Shaping a nanobody against DNA polymerase III subunit beta

The target is DNA polymerase III subunit beta from Candidatus Viridilinea mediisalina.

Target sequence: MATKPSLETIILRLQQLMPEIISEYSVKKIFVFGSYARHEQRDDSDLDLLVTFYTKPGLLKYIALEQYLSDMLGIPVDLVMESALRPEVATHVYADLIHV

Starting nanobody, numbered sequentially along the chain: QVQLQESGGGLVAAGGSLRLSCAASGNLSDFVLLGWYRQAPGKERELVASIIEELPTLYADSVKGRFTISRDNAKNTVYLAMASLKPEDTAVYYCAAARAPSRYNVYDAEKLYQYWGQGTQVTVSS

Structure prediction before any mutation:
Amino acid sequence: MATKPSLETIILRLQQLMPEIISEYSVKKIFVFGSYARHEQRDDSDLDLLVTFYTKPGLLKYIALEQYLSDMLGIPVDLVMESALRPEVATHVYADLIHV
Amino acid sequence: QVQLQESGGGLVAAGGSLRLSCAASGNLSDFVLLGWYRQAPGKERELVASIIEELPTLYADSVKGRFTISRDNAKNTVYLAMASLKPEDTAVYYCAAARAPSRYNVYDAEKLYQYWGQGTQVTVSS
């Protein structure tokens, strides 16, 4: 049974994909946070990614980006816009950030 | 110092098949990232296929379903099996590899690869 990929492996694939996601989706920055950033991921863990955009995409394009990343990483991605963070959870998110 | 050497290129008729090999002088299992790139005359080098351990294999859209990248760590070799070849597949094919990344925020995917082979020519005749 294969284990979930490491943070290092995830970052490598994300870096490999960055040119396309920047050009196609107007992504500015991506960060890993949550269990993967803390090296505490389990087999059922989603990958938490925090994203910023030069130009915010429409809903369909945002969903397409999330699914594309899930497909390329082989694990479910929970894509969170920094602008959508609520203040009460932001402290936990910012404590863990790993810039891609 | 790691050296990569491609072989198996040549002239093949359209619709044909070819298998490229890439022999590594170092221990192939040490590499997290393996890939094949190609460069046609007058064009930029482009990704063909890439392996990152534990992740799905990445293929260029133009080769999906026709090409397969694989690795054999016991033989220290990376392969590219090419089927249903087309004249537009004509290019010099390069093997590339990297250990774990030493930098973040790399937005040029080719710069992720630390070691490159010398290339092998594939020519697909119509």

All structures and effects on binding described here are computed predictions, not measurements.

If we introduce Leu55→Val + Val106→Ala into the starting nanobody, our first template, should we expect it to improve? No, expect a steep decline. In CDR2, Leu55 rests against the target's Pro5, Thr9, Arg13 and Leu73, while Val106 in CDR3 only grazes target Gln15. Both substitutions remove nonpolar surface, but the mutant has no reliable placement on the target, and neither can be blamed alone.

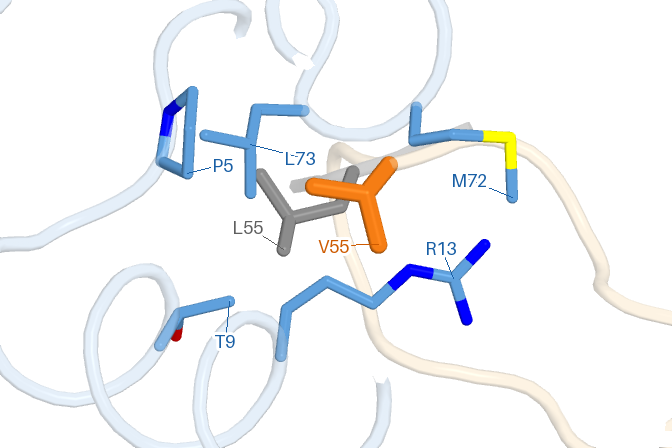
Leu55→Val near target Pro5, Thr9, Arg13 and Leu73, with the old side chain gray, the new one orange and target residues blue. Here and below, any dashes link polar atoms that lie close in one sampled model; the discussion ignores those that don't recur across predictions.

After Pro56→Leu + Leu58→Asp, is the binder predicted to attach better? No, far less well. Pro56 lies against target Met72, Leu73 and Gly74, and its backbone hydrogen-bonds to target Arg13. Leu58 covers target Gln16 and Leu17. No convincing complex emerges, perhaps because the loop loses proline's stiffness or because aspartate's charge suits that patch poorly.

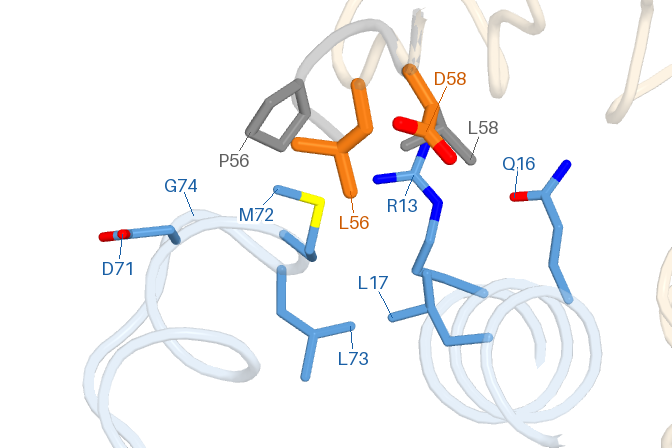
Pro56→Leu + Leu58→Asp, overlaid on the template's pose, near target Arg13, Gln16, Leu17 and Leu73.

How does Val32→Phe affect the computed favourability of binding? It goes down sharply. Val32, in CDR1, meets Leu12 on a target helix, a natural pairing of aliphatic side chains. The mutant cannot be placed with confidence, which suggests that a large, rigid ring is hard to accommodate here.

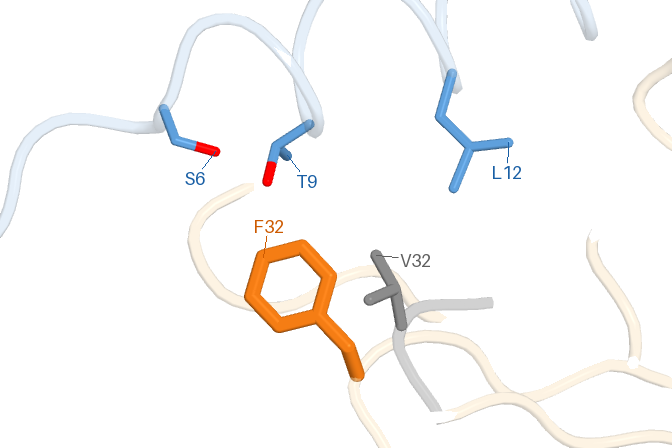
Val32→Phe beside target Ser6, Thr9 and Leu12.

Does Val106→Gln + Leu112→Tyr weaken the modelled interaction? Yes, greatly. Val106 is peripheral, but Leu112 in CDR3 sits against target Leu12, Gln15 and Gln16. Tyrosine may be too bulky for that spot, although with paired substitutions and no dependable bound structure, this remains a guess.

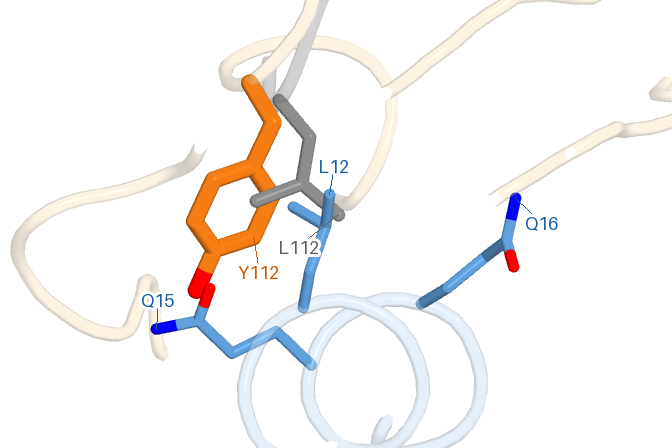
Leu112→Tyr, overlaid on the template's pose, with target Leu12, Gln15 and Gln16.

Should we expect Glu53→Arg + Leu55→Ala to improve the binder? No, expect a large decline. Glu53 in CDR2 only brushes target Thr9, and arginine reverses its charge. Alanine is probably too short to fill Leu55's place between target Pro5 and Leu73. Either change might explain why the mutant finds no clear binding position.

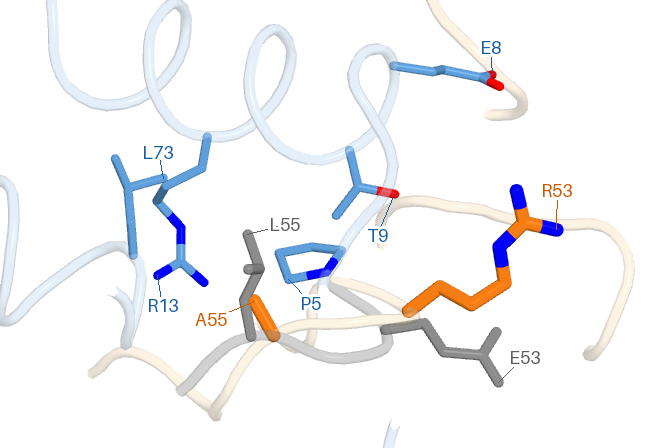
Glu53→Arg + Leu55→Ala, overlaid on the template's pose, near target Pro5, Thr9, Arg13 and Leu73.

Can you say whether Ile52→Tyr + Val106→Thr improves the predicted attachment? It makes it much poorer. Ile52 in CDR2 presses against target Leu12 and Arg13, where a tyrosine ring could crowd the helix. The mutant's placement is too uncertain to confirm this, and threonine may also contribute.

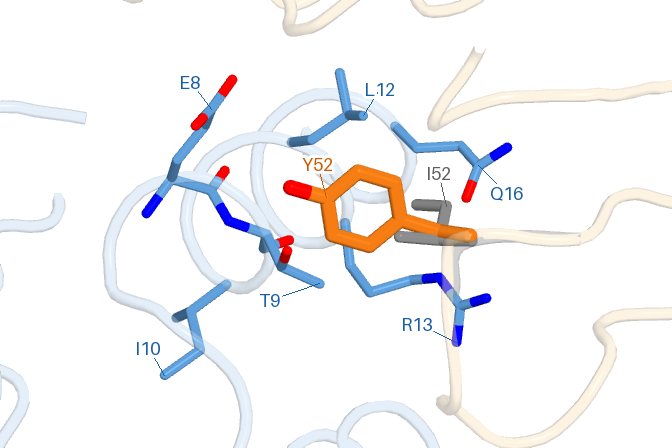
Ile52→Tyr, overlaid on the template's pose, facing target Thr9, Leu12, Arg13 and Gln16.

How is the predicted favourability of binding affected by Asn105→Pro? It goes up, and this mutant becomes the template. Asn105 in CDR3 hydrogen-bonds to target His99, whereas proline lays its ring against that histidine. Elsewhere, Leu112 loses contact with target Leu12. The new packing, or a stiffer loop, apparently more than repays the lost hydrogen bond.

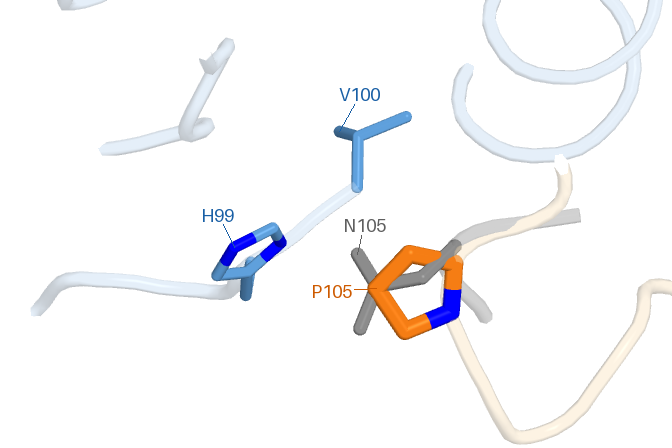
Asn105→Pro beside target His99 and Val100.

Does Pro101→Asn + Leu112→Val weaken the computed interaction? Yes, severely. In the template's CDR3, Pro101 leans on target Glu8 and Leu12, and Leu112 on target Gln15 and Gln16. The mutant has no trustworthy bound arrangement. One substitution adds polarity and the other shortens a side chain, so both plausibly erode the nonpolar cover over the helix.

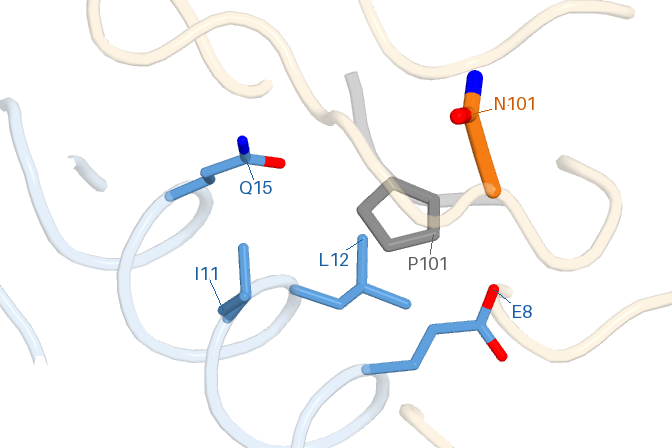
Pro101→Asn, overlaid on the template's pose, with target Glu8, Ile11, Leu12 and Gln15.

If we introduce Leu58→Gly, should we expect an improvement? No, expect a large drop. Leu58 contacts target Gln16 in this template, and without its side chain the binder has no reliable position. Since the substitution comes alone, position 58 evidently matters, whether through packing or because glycine loosens the backbone.

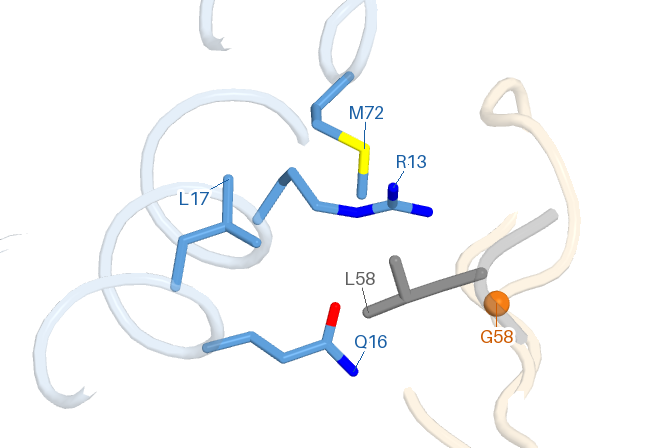
Leu58→Gly near target Arg13, Gln16, Leu17 and Met72.

After Ser102→Gln + Tyr107→Phe in CDR3, is the binder expected to attach better? No, less well. The backbone of Ser102 hydrogen-bonds to target Gln15, which Gln102 merely skims. Phe107 keeps tyrosine's contact with target Ile22 and adds target Met18, while Leu112 regains target Leu12. The lost hydrogen bond may outweigh this extra packing, though removing tyrosine's hydroxyl could also matter.

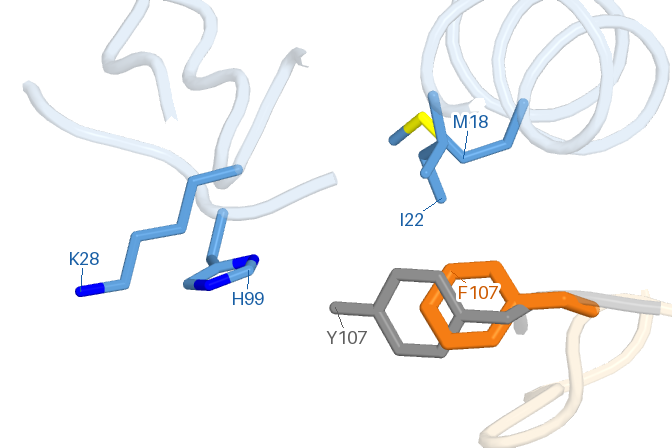
Tyr107→Phe among target Met18, Ile22, Lys28 and His99.

What does Val32→Leu + Ile52→Leu do to the modelled favourability of binding? It raises it, and both substitutions join the template. Leu32 keeps valine's contact with target Leu12 and also reaches target Glu8. Leu52 meets target Thr9, Leu12 and Arg13, as isoleucine does. Nearby, Leu33, Leu58 and Leu112 pick up the target's Gln16, Arg13 and Leu12 respectively, while Pro56 lets go of target Gly74. Flexible leucines may settle against the helix more readily than aromatic rings, but the credit belongs to the pair.

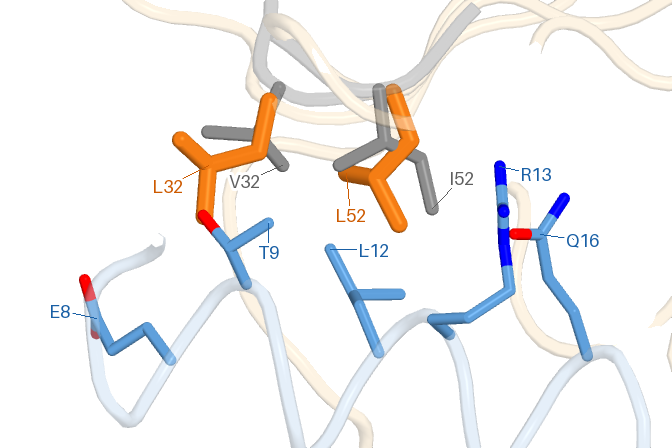
Val32→Leu + Ile52→Leu along target Glu8, Thr9, Leu12, Arg13 and Gln16.

Does Pro101→Phe + Val106→Asp weaken the predicted interaction? Yes, it does. Phe101 touches target Glu8, Ile11 and Leu12 just as proline does, while Asp106 gives up valine's faint contact with target Met18. Tyr107 gains packing against target Met18 and Val100 and a hydrogen bond to the latter's backbone, but Leu33 and Ala109 both lose target Gln16. That loss, or a less rigid CDR3, may account for the decline.

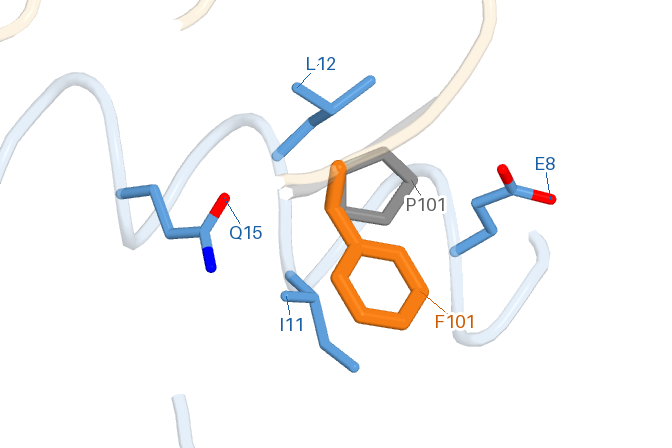
Pro101→Phe against target Glu8, Ile11, Leu12 and Gln15.

If we introduce Glu53→Pro + Leu55→Val, should we expect the binder to improve? Yes, improvement is expected, and this becomes the template. Pro53 trades glutamate's packing against target Thr9 for a light touch on target Pro5 and Thr9. Val55 retains leucine's target partners Pro5, Thr9, Arg13 and Leu73. Between them, Glu54 now settles against target Thr3, Lys4 and Pro5, suggesting a reshaped loop. Leu55→Val fares badly alongside Val106→Ala in the starting design, so a poor pair need not condemn each of its members.

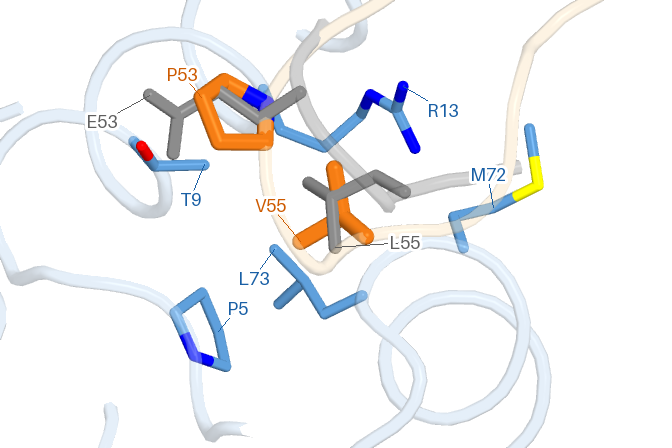
Glu53→Pro + Leu55→Val near target Pro5, Thr9, Arg13 and Leu73.

With Glu54→Asp + Ala109→Pro, is the binder predicted to attach better? No, about as before, so the template stays. The shorter Asp54 keeps its charge and still reaches target Thr3, Lys4 and Pro5. In CDR3, Pro109 retains alanine's contact with target Gln16 and adds target Pro19, without a net benefit for the pair.

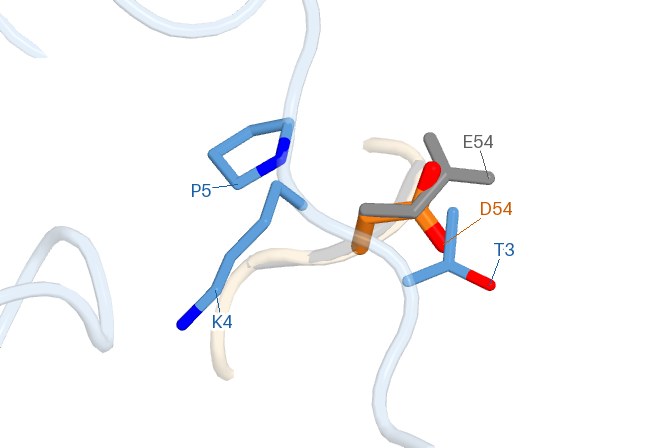
Glu54→Asp beside target Thr3, Lys4 and Pro5.

How is the computed favourability of binding affected by Leu32→Phe + Tyr104→Arg? It goes down. Phe32 meets target Glu8 and Leu12 as leucine does, and either side chain at CDR3 position 104 scarcely reaches target Gln15. The contacts do not explain the decline, though it agrees with the earlier result for phenylalanine alone at 32.

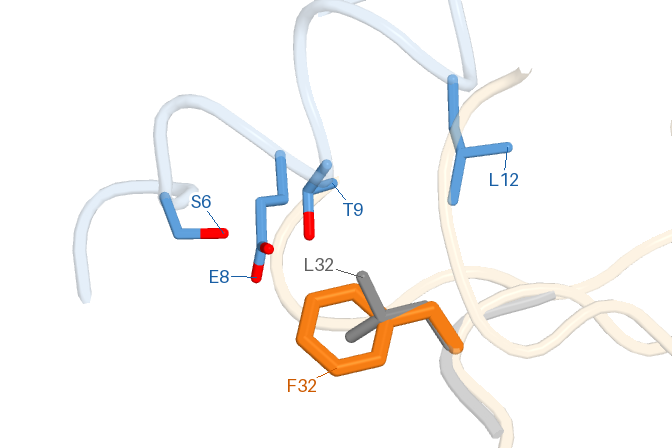
Leu32→Phe with target Ser6, Glu8, Thr9 and Leu12.

Does Glu54→Asp + Thr57→Pro weaken the modelled interaction? No, it is essentially unaffected, and the template is kept. Asp54 holds target Thr3 and Pro5 but loses Lys4. Pro57 in CDR2, like threonine, only grazes target Arg13, and the binder's Tyr113 gains a hydrogen bond to target Gln16. These changes may be minor or may cancel.

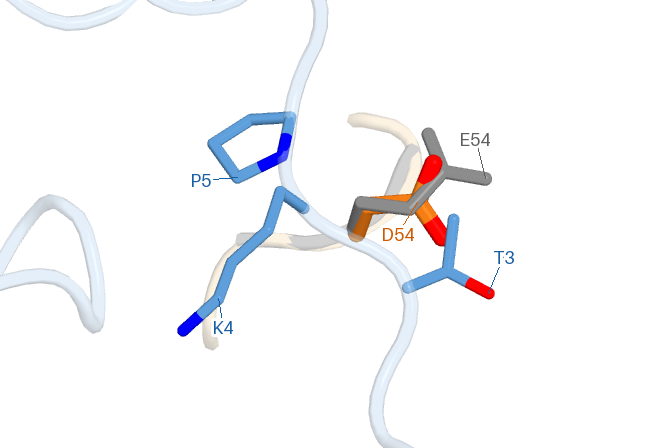
Glu54→Asp facing target Thr3, Lys4 and Pro5.

Should we expect Val106→Pro + Ala109→Pro to improve the binder? No, expect no meaningful change, and neither is carried forward. Pro106 drops valine's marginal contacts with target Gln15 and Met18, while Pro109 again spans target Gln16 and Pro19. Pro105 gains target Gln15 and Tyr107 gains target Pro19, so added contacts alone do not ensure a better prediction.

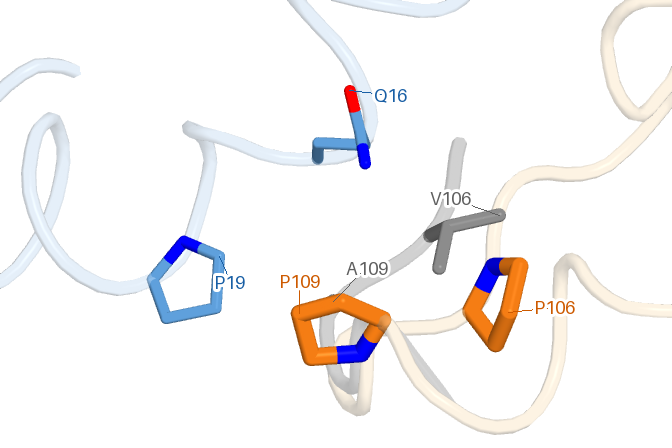
Val106→Pro + Ala109→Pro with target Gln16 and Pro19.

After Val106→Pro alone, is the binder expected to attach better? No, about as before, leaving the template unchanged. Proline again has no lasting target contact where valine has faint ones, while Pro56 picks up target Met72 and Pro105 target Gln15. Valine's direct contacts therefore seem dispensable.

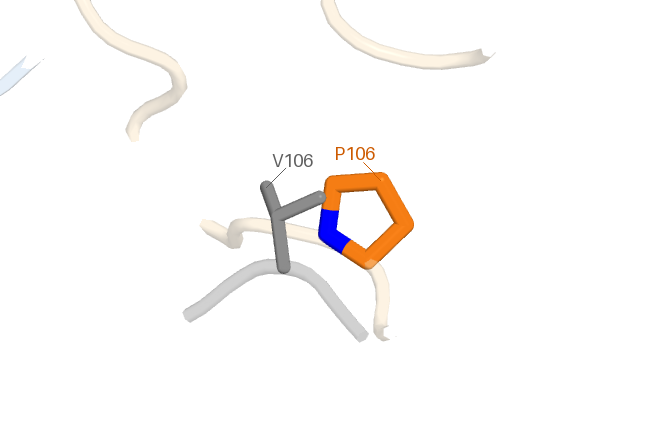
Val106→Pro, with no target residue near enough to be drawn.

How does Ala100→Pro + Tyr113→Asp in CDR3 affect the predicted favourability of binding? It goes down. Ala100 lightly touches target Glu8 and Leu12, and proline sits more firmly on Glu8, while Asp113 loses tyrosine's slight contact with target Gln16. The binder also shifts position. Pro105 gains a hydrogen bond between its backbone and that of target His99, but Val55 leaves target Arg13, Pro101 leaves target Glu8, and Ser102 loses its hydrogen bond to target Gln15. The shift probably costs more than it returns, and either substitution could cause it.

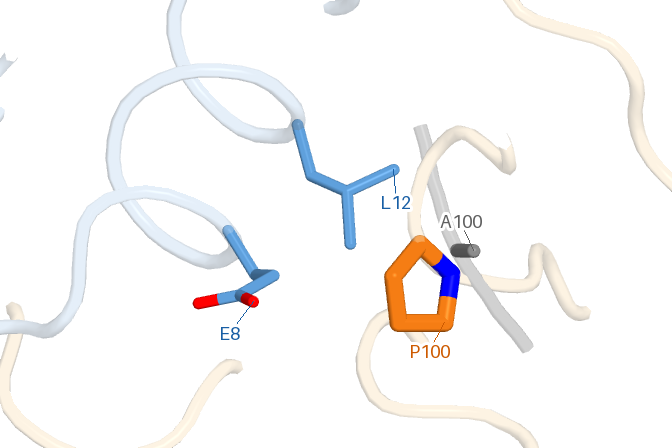
Ala100→Pro beside target Glu8 and Leu12.

The best design overall carries Val32→Leu + Ile52→Leu + Glu53→Pro + Leu55→Val + Asn105→Pro. Its predicted binding is far better than that of the starting nanobody, and its interface is modelled with confidence.

Final sequence: QVQLQESGGGLVAAGGSLRLSCAASGNLSDFLLLGWYRQAPGKERELVASILPEVPTLYADSVKGRFTISRDNAKNTVYLAMASLKPEDTAVYYCAAARAPSRYPVYDAEKLYQYWGQGTQVTVSS

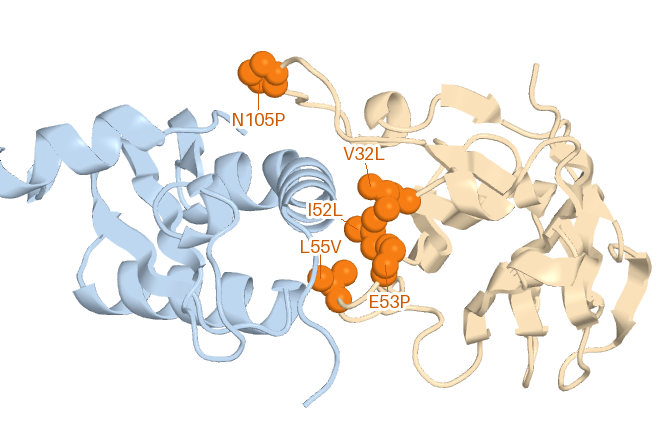
The whole final complex, with the target pale blue, the binder pale orange and the side chains that differ from the start as orange spheres.

Against this target, the predictions favour a largely aliphatic surface laid along the helix that carries target Glu8, Thr9, Leu12, Arg13, Gln15 and Gln16. Most of those residues are polar, but their side chains offer carbon atoms to pack against. The binder covers them with leucines at 32, 33, 52, 58 and 112, with Pro101 and with Ala109. Val55 and Pro56 extend this surface to target Leu73, and the aromatic Tyr107 reaches target Ile22. Hydrogen bonds complete it, from Ser50 to target Gln16, from the Pro56 backbone to target Arg13, and from the Ser102 backbone to target Gln15.

At the edges, the predictions favour proline at binder position 105, the only gain traced to a single substitution, and proline at 53 together with valine at 55. Either acidic residue appears to serve at 54, and prolines at 57, 106 and 109 look tolerated without bringing a gain. The clearest things to avoid are phenylalanine at 32 and glycine at 58. On the weaker evidence of paired substitutions, the predictions also disfavour tyrosine at 52 or 112, alanine at 55, valine at 112, aspartate at 58 or 113, and replacing Pro56, Pro101 or Ser102.